# Mutating an antibody Fv against a HicB-like antitoxin

The target is the HicB-like antitoxin of toxin-antitoxin system domain-containing protein from Pseudomonadota.

Target sequence: MFEYPVDLIPAKDGGFVVTFPDVPEAITQGGDKDEALQYASEALETALGFYIGDRRQLPLPSLAAGRPTVTPDAIVIAKMISNWLSLKK

Starting Fv, numbered sequentially along each chain: VH: EVQLVQSGAEVKKPGSSVKVSCKASGGSFNIPNISWVRQAPGQGLEWMGVIISILGKENYAQKFQGRVTITADESTSTAYMELSSLRSEDTAVYYCARLFPPYPERHSWGQGTLVTVSS VL: NFMLTQPHSVSESPGKTVTISCTRSSGSIGGFLIQWYQQRPGSAPTTVIYEIPGHPSGVPDRFSGSIDSSSNSASLTISGLKTEDEADYYCQSFDFRTLAYVFGGGTKLTVL

In silico complex, binder last:
């Protein structure tokens, strides 16, 4: 439902930069793929928090299309749904 | 669109504290997300901290850790920055800002609050 | 724990192009959001542009940004320089994971 696709990009120093096609500002990096994906979840939640706090329309995930995905924590998802309902118009 | 209006200039003695307010208007906010940035005379911009109240997340620059507290009051749409144990080098203009990247047209800066620390 | 280094000043003639660099001391510059702020004398800063690796900068018409991984730097390029572009320019890096903000030292642009 809230599964955001990611792009994993090899970094100069080793490790990976993670970007989100649907939330381009949520850039992060990790020392390997697993760490990069873990840090990507934290970055995504922070970026979505700015939308929620500002009462802005949330960016919605596009189809994964075979890419790995990252899902926000359940508490953040609940706040996203509440924000979406409050913005109805 | 959204305007940030800060409290007026203050003159403080070394060792005291200052609390600057930042009221948001022209938008609809449950919980304001506000960053604080200062600028000493003739110097560059220096980030102090940010709070994302809805997520219970905040961070302060290491230089200010232990001396700065950033809070927000949803009912009044007002953010606060309190800096304690003031010294003369804390003399600066203090800005609040909505710096939600990446959309510059949605950023807002307060007018700045001059805090002068002198004996 | 890192720094963003900018030249102290740059200058160029009206109608020409100038580039302001912003070099990150540690960590990959491409792994963080980069923003640029303009501050005219006596005014609060304003946000001018953002740079995201692999995406176009959010741009005013004459302002553009770029990232160079080999030098670990970001650049703000201003073409068709106008006298009103004379200001201080700051780069800023933000990490959405840690909420870490860092400003560069600022660059004074003079339009001669």
């Amino acid at each position: 439902m809230f599964e955001y696709p990611v792009d994993l990009i090899p970094a100069k120093d080793g490790g990976f930069v993670v970007t989100f096609p649907d939330v381009p500002e949520a850039i992060t990096q990790g020392g390997d793929k697993d760490e990069a994906l873990q840090y990507a979840s934290e970055a995504l939640e922070t970026a979505l928090g700015f939308y929620i706090g500002d009462r802005r329309q949330l960016p919605l995930p596009s189809l994964a299309a075979g890419r790995p995905t990252v899902t926000p924590d359940a508490i953040v998802i609940a706040k996203m749904i509440s924000n979406w309902l409050s913005l109805k118009k | 669109e959204v305007q940030l209006v800060q409290s007026g200039a203050e003159v403080k003695k070394p060792g005291s504290s200052v609390k600057v307010s930042c009221k948001a208007s022209g938008g609809s906010f449950n919980i304001p997300n506000i960053s604080w940035v200062r600028q000493a005379p003739g110097q560059g911009l220096e980030w102090m901290g940010v709070i994302i109240s809805i997520l219970g997340k905040e961070n302060y620059a290491q230089k200010f850790q232990g001396r700065v507290t950033i809070t927000a009051d949803e009912s009044t749409s007002t953010a606060y920055m309190e800096l304690s144990s003031l010294r003369s080098e804390d003399t600066a203009v203090y800005y609040c800002a909505r710096l939600f990247p990446p959309y510059p047209e949605r950023h807002s800066w307060g007018q700045g609050t001059l805090v002068t620390v002198s004996s | 724990n890192f720094m963003l280094t900018q030249p102290h000043s740059v200058s160029e003639s009206p109608g020409k192009t100038v580039t302001i660099s912003c070099t990150r001391s540690s960590g990959s510059i491409g792994g963080f959001l980069i923003q640029w702020y303009q501050q005219r004398p006596g005014s609060a800063p304003t946000t001018v542009i953002y740079e995201i690796p692999g995406h176009p900068s959010g741009v005013p018409d004459r302002f553009s940004g770029s990232i160079d991984s080999s030098s670990n730097s970001a650049s703000l390029t201003i073409s068709g320089l106008k006298t009103e572009d004379e200001a201080d320019y700051y780069c800023q890096s933000f990490d959405f994971r840690t909420l870490a903000y860092v400003f560069g030292g600022g660059t004074k642009l003079t339009v001669l």

Every structure and outcome here comes from computational prediction, not from experiment.

## 1. VH P102Y + VL F96K

Per the prediction, VH P102Y + VL F96K appears to compromise binding. VL F96, in CDR-L3, lies against target E25, A43, T46, A47 and F50, with a backbone hydrogen bond to T46, while VH P102 in CDR-H3 only grazes target E25. The mutant cannot be placed reliably, so its contacts are unknown. Lysine plausibly suits this largely nonpolar patch poorly, but either mutation could be responsible. The starting design remains the parent sequence.

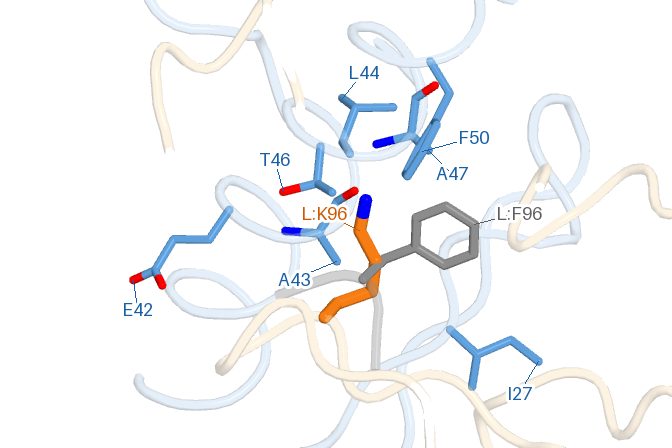
VL F96K is laid onto the earlier pose, with the old side chain gray, the new one orange and target residues, including A43, T46, A47 and F50, blue. Throughout, dashed lines are the polar contacts of just the one model drawn; the text counts only contacts that most of the models share.

## 2. VH F29K + V50I

Grafting VH F29K + V50I onto the parent sequence leaves its predicted grip about the same. In CDR-H1, F29 rests on target D54, whereas lysine only brushes target R55. In CDR-H2, isoleucine meets target F50 as valine does. VH F100 picks up contact with target D54, perhaps offsetting the loss. Neither mutation is kept.

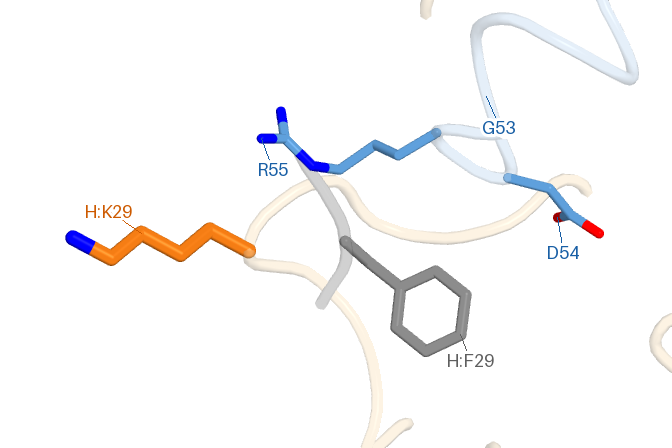
VH F29K is shown with target G53, D54 and R55.

## 3. VH F100Q

For the VH F100Q mutant, the computed strength of binding grows. This CDR-H3 phenylalanine contacts target F50, Y51 and R56, and glutamine retains only F50. VH P101 gains contact with target E25, and VH K57 loses its hydrogen bond to target T46. These contacts do not readily explain the gain, though a polar amide may suit the nearby charges of target D54 and R56 better than a ring does. This mutant becomes the parent sequence.

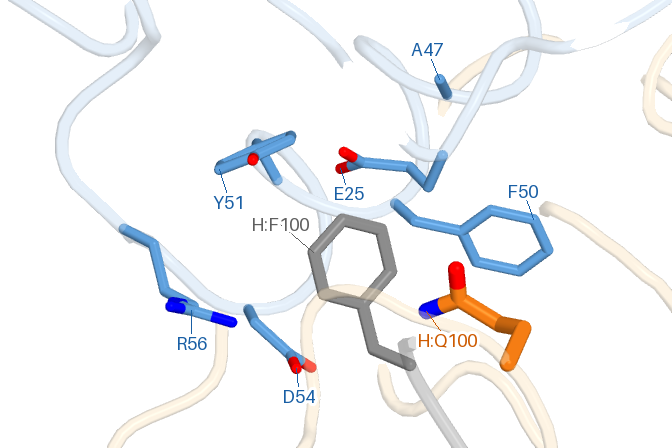
VH F100Q is shown with target F50, Y51, D54 and R56.

## 4. VL I52V

Predicted binding by the VL I52V mutant resembles that of the parent sequence. Both side chains rest against target P24 from CDR-L2, so isoleucine's extra carbon seems dispensable. VH K57 regains its hydrogen bond to target T46 and VH R106 meets target R56, without evident benefit. Isoleucine stays.

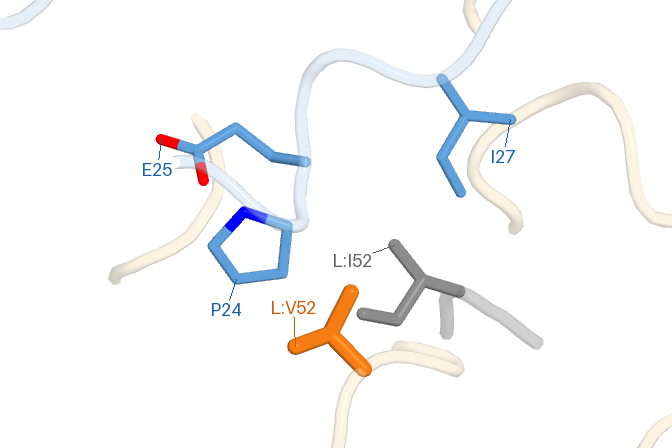
VL I52V is shown with target P24, E25 and I27.

## 5. VH S28A + VL Y101F

The VH S28A + VL Y101F mutant is expected to bind about as well as the parent sequence. Each mutation removes a hydroxyl. In CDR-H1, serine's hydrogen bond to target R55 gives way to glancing contact with target D54 and R55. In CDR-L3, tyrosine skims target F50, and phenylalanine makes no lasting contact. Neither hydroxyl looks essential, and the parent sequence is unchanged.

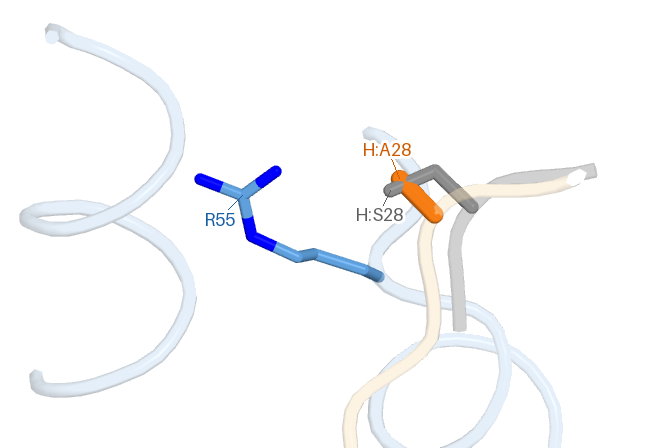
VH S28A is shown with target R55.

## 6. VH I52L + Q100S

Per the prediction, VH I52L + Q100S appears to boost binding. In CDR-H2, leucine covers target G49 and F50, as isoleucine does. In CDR-H3, serine trades glutamine's contact with target F50 for a hydrogen bond to target D54, a natural pairing of hydroxyl and carboxylate.

Nearby, VH I54 gains contact with target G53, VH P101 shifts from target E25 to F50, and VH R106 meets target R56, while VH S28 loses its bond to target R55. The serine's hydrogen bond is an appealing explanation, but the two mutations cannot be credited separately. Both enter the parent sequence.

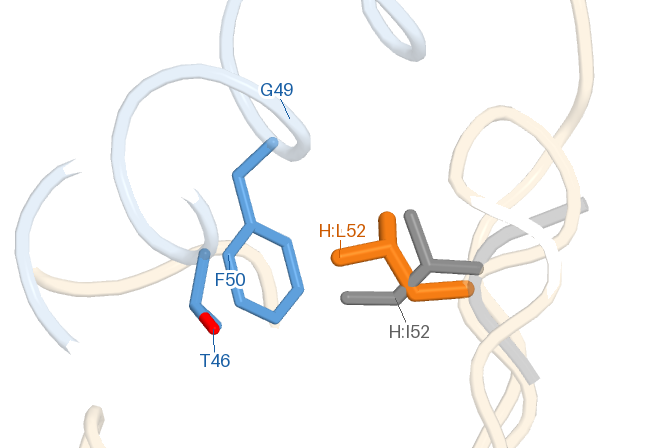
VH I52L is shown with target T46, G49 and F50.

## 7. VH P101L

Grafting VH P101L onto the parent sequence loosens its modelled grip. Proline sits against target F50, and leucine reaches both F50 and E25, while VH I54 loses target G53. Touching more of the target need not help: proline's ring may hold CDR-H3 in a useful shape, and leucine is a poor partner for a charged glutamate. Proline stays.

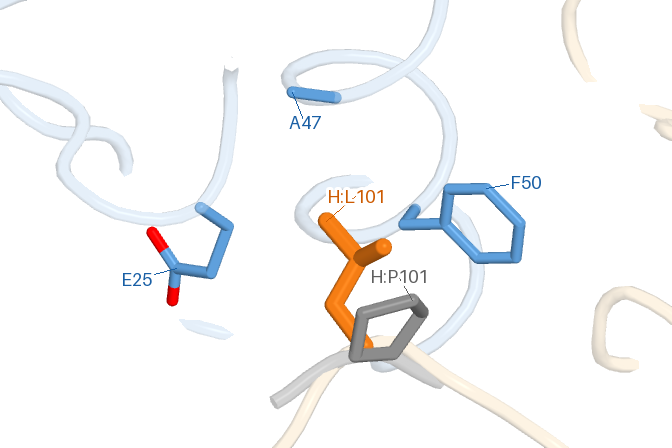
VH P101L is shown with target E25, A47 and F50.

## 8. VH L55I + VL F96Y

For the VH L55I + VL F96Y mutant, the predicted strength of binding holds steady. Isoleucine preserves the CDR-H2 contact with target G49. Tyrosine keeps phenylalanine's contacts with target E25, A26, A43, T46, A47 and F50, along with the backbone hydrogen bond to T46. VH K57 adds a hydrogen bond to the backbone of target E42. Both conservative mutations seem tolerated, but neither is carried forward.

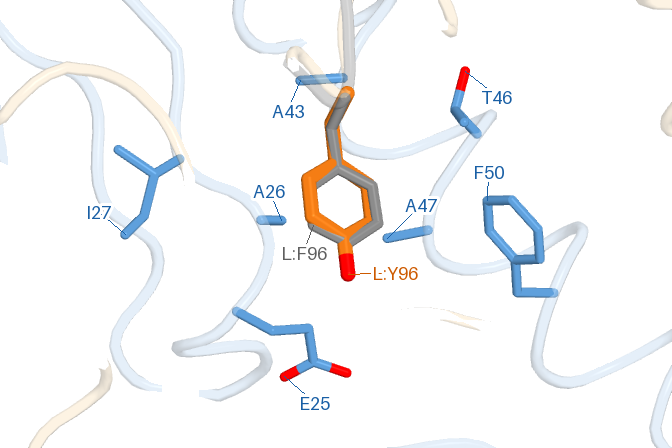
VL F96Y is shown with target E25, A26, A43, T46, A47 and F50.

## 9. VH S100M

Computed binding by the VH S100M mutant trails that of the parent sequence. Methionine lies against target F50 and D54 but gives up serine's hydrogen bond to D54, and VL H55 loses target P24. New contacts from VH S28 to target R55 and VH L52 to target T46 do not compensate. Together with F100Q, this suggests that VH position 100 prefers a polar side chain to a large hydrophobic one. Serine stays.

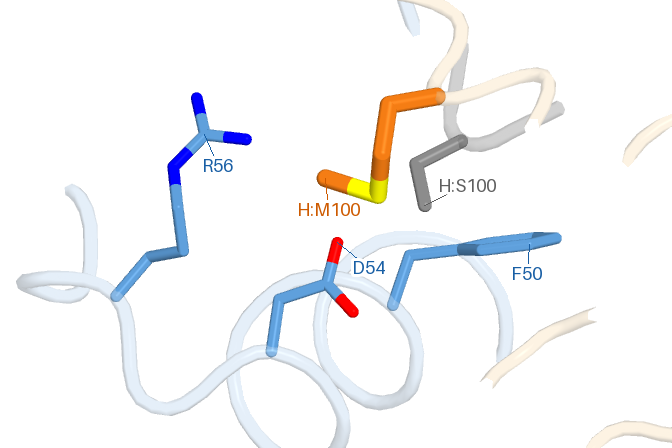
VH S100M is shown with target F50, D54 and R56.

## 10. VL G30A + I52V

The VL G30A + I52V mutant is expected to bind about as tightly as the parent sequence. In CDR-L1, alanine, like glycine, only grazes target V17 and I27. VL I52 now contacts target P24, E25 and I27, and valine holds none of them steadily. VL P53 and H55 also lose their contacts with this patch, while VH N30 gains a hydrogen bond to target R55. The CDR-L2 contacts may contribute little, or the changes may cancel. Neither mutation is kept.

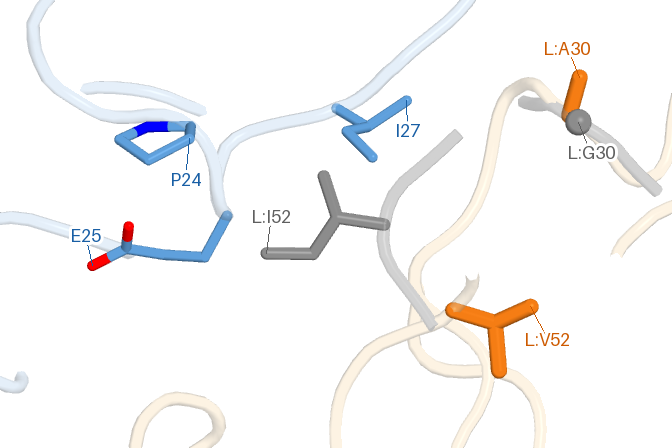
VL G30A + I52V is shown with target P24, E25 and I27.

## 11. VL F94Y

Per the prediction, VL F94Y appears to weaken binding. Either ring meets target F50 from CDR-L3, but in the mutant VH I54 loses target G53 and VL F96 loses target A26. The added hydroxyl may be hard to accommodate and so disturb the wider fit. Tolerance of tyrosine at VL position 96 evidently does not extend to this site. Phenylalanine stays.

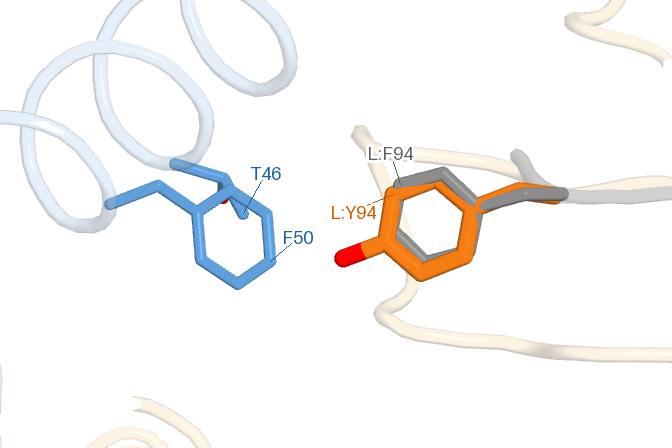
VL F94Y is shown with target T46 and F50.

## 12. VH N30S + N33M

Grafting VH N30S + N33M onto the parent sequence greatly loosens its predicted grip. In CDR-H1, N30 only brushes target R55, and serine is similarly peripheral. VH N33 both contacts target F50 and hydrogen-bonds to target D54, whereas methionine keeps only the F50 contact. VH F29 gains target R55, and VH I54 loses target G53. Depriving the aspartate of a polar partner is a plausible cause, echoing VH S100M, although N33M is not tested alone. Both asparagines stay.

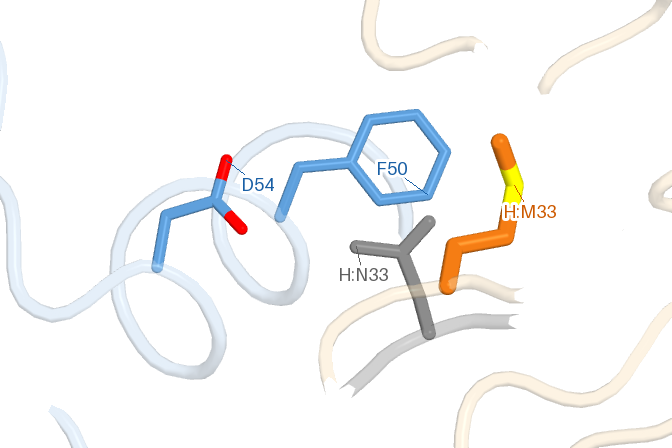
VH N33M is shown with target F50 and D54.

## 13. VL R97W

For the VL R97W mutant, the modelled strength of binding shrinks. Both CDR-L3 side chains lie against target Y39 and E42, but tryptophan is rigid and lacks a positive charge to complement the glutamate, which may explain the decline. VL P53 and H55 also lose target I27 and P24, respectively. A salt bridge from VH K57 to target E42 and a contact from VH N30 to target G53 do not make up the difference. Arginine stays.

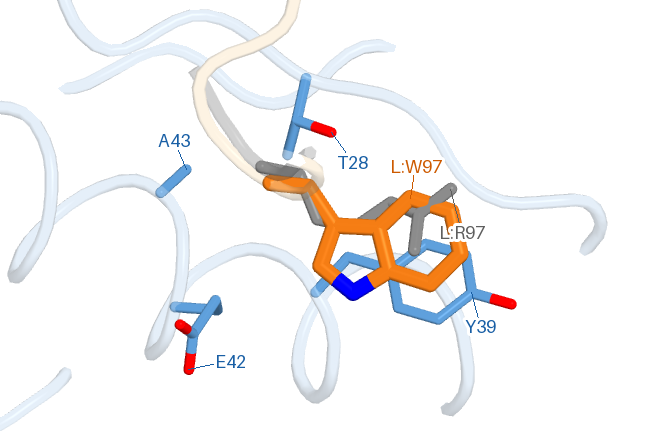
VL R97W is shown with target T28, Y39, E42 and A43.

## 14. VH I54V

Predicted binding by the VH I54V mutant is close to that of the parent sequence. Valine preserves the CDR-H2 contacts with target G49, I52 and G53 and the backbone hydrogen bond to target K79. A smaller branched hydrophobe seems sufficient in this setting, but it brings no gain and is not kept.

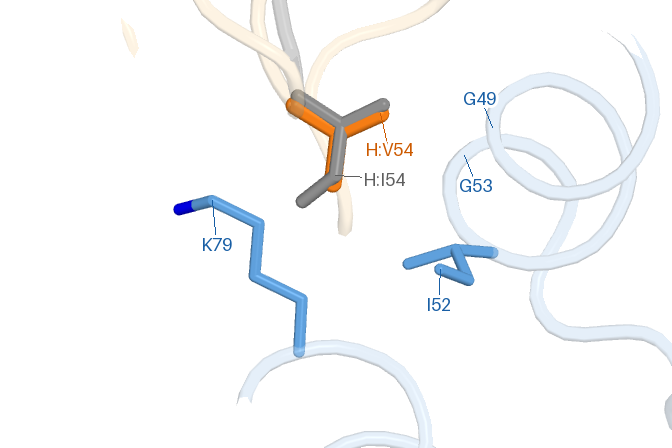
VH I54V is shown with target G49, I52, G53 and K79.

## 15. VL F96R

The VL F96R mutant is expected to bind far less tightly than the parent sequence. Arginine still reaches target E25, T46, A47 and F50, but loses A26, A43 and the backbone hydrogen bond to T46. CDR-L2 contacts with target P24 and I27 also disappear. With tyrosine tolerated and the lysine-bearing mutant disfavored, this patch seems to prefer an aromatic ring to a flexible cation, despite the nearby glutamate. Phenylalanine stays.

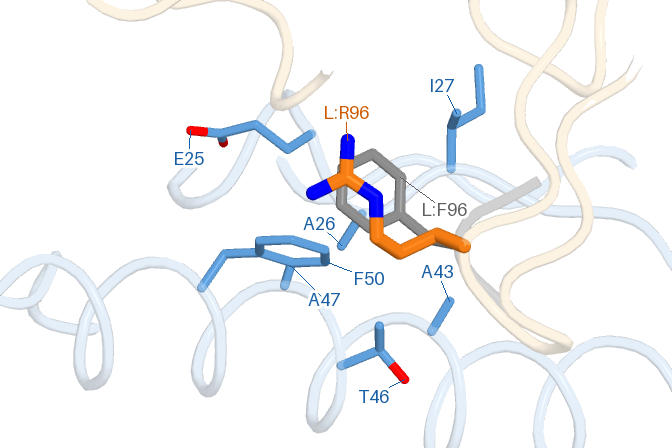
VL F96R is shown with target E25, A26, A43, T46, A47 and F50.

## 16. VH P102G

Per the prediction, VH P102G appears to strengthen binding. Proline rests on target E25, which glycine scarcely reaches, so the benefit probably lies elsewhere. VH Y103 gains contact with target D54 and VH F29 with target R55, while VL P53 loses target I27. VH R106 no longer sits against the like-charged target R56. Glycine's flexible backbone may let CDR-H3 settle in a way that relieves this repulsion. The mutation joins the parent sequence.

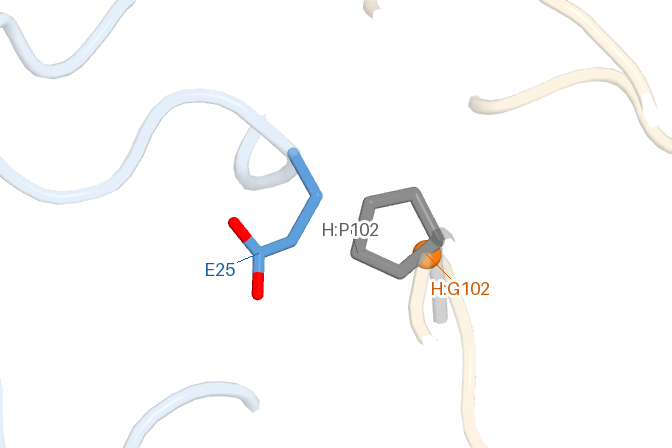
VH P102G is shown with target E25.

## 17. VH I54V + P101L

Grafting VH I54V + P101L onto the parent sequence sharply loosens its computed grip. Valine keeps target I52 and the backbone bond to target K79 but loses target G49 and G53. Leucine, like proline, meets target F50. VH L52 also loses target G49, and VL F96 loses its backbone bond to target T46. In exchange, VL F94 and L99 contact target T46, and VH R106 hydrogen-bonds to the backbone of target D54.

The single mutants point toward P101L, but both were made before glycine arrived at VH position 102. Removing the second of two adjacent prolines may leave CDR-H3 too mobile, though valine could contribute as well. Neither mutation is kept.

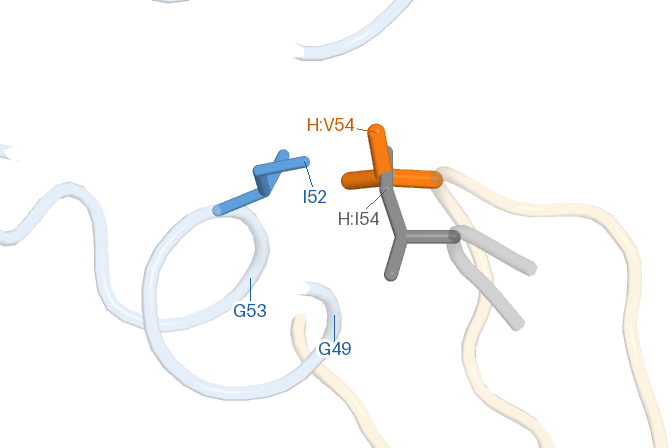
VH I54V is shown with target G49, I52 and G53.

## The final design and the target's preferences

The best design is mutant 16, which carries VH I52L + F100S + P102G relative to the start and leaves VL unchanged. It is predicted to bind far better than the starting Fv, and its interface is modelled with confidence.

Final sequence: VH: EVQLVQSGAEVKKPGSSVKVSCKASGGSFNIPNISWVRQAPGQGLEWMGVILSILGKENYAQKFQGRVTITADESTSTAYMELSSLRSEDTAVYYCARLSPGYPERHSWGQGTLVTVSS VL: NFMLTQPHSVSESPGKTVTISCTRSSGSIGGFLIQWYQQRPGSAPTTVIYEIPGHPSGVPDRFSGSIDSSSNSASLTISGLKTEDEADYYCQSFDFRTLAYVFGGGTKLTVL

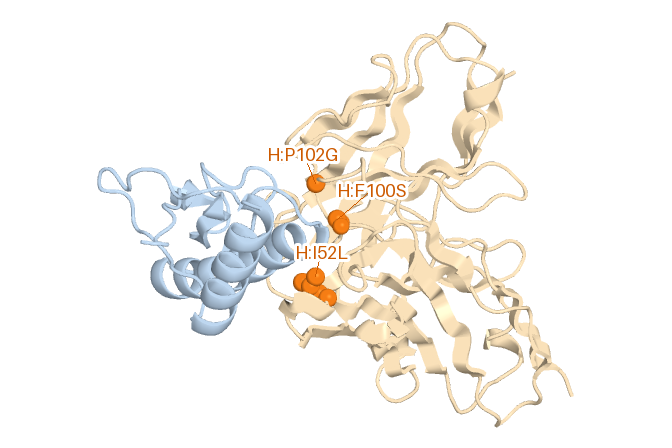
The whole final complex is shown with the target pale blue, the binder pale orange and the side chains that differ from the start as orange spheres.

The predictions favor a binder that covers the target's helical surface from A43 to G53 with nonpolar side chains. VH L52, VH P101 and VL F94 gather around target F50, while branched hydrophobes at VH positions 54 and 55 cover target G49. VL position 96 calls for an aromatic ring, either phenylalanine or tyrosine.

At the charged borders, they favor polar partners. Target D54 takes a salt bridge from VH R98 and a hydrogen bond from VH S100, with VH N33 best retained nearby, and VL R97 suits target Y39 and E42. In CDR-H3, the preferred pairing is proline at position 101 followed by glycine.

They argue against a positive charge at VL 96, tyrosine at VL 94, tryptophan at VL 97, leucine at VH 101, and large hydrophobic side chains beside target D54, at VH 100 and possibly at VH 33.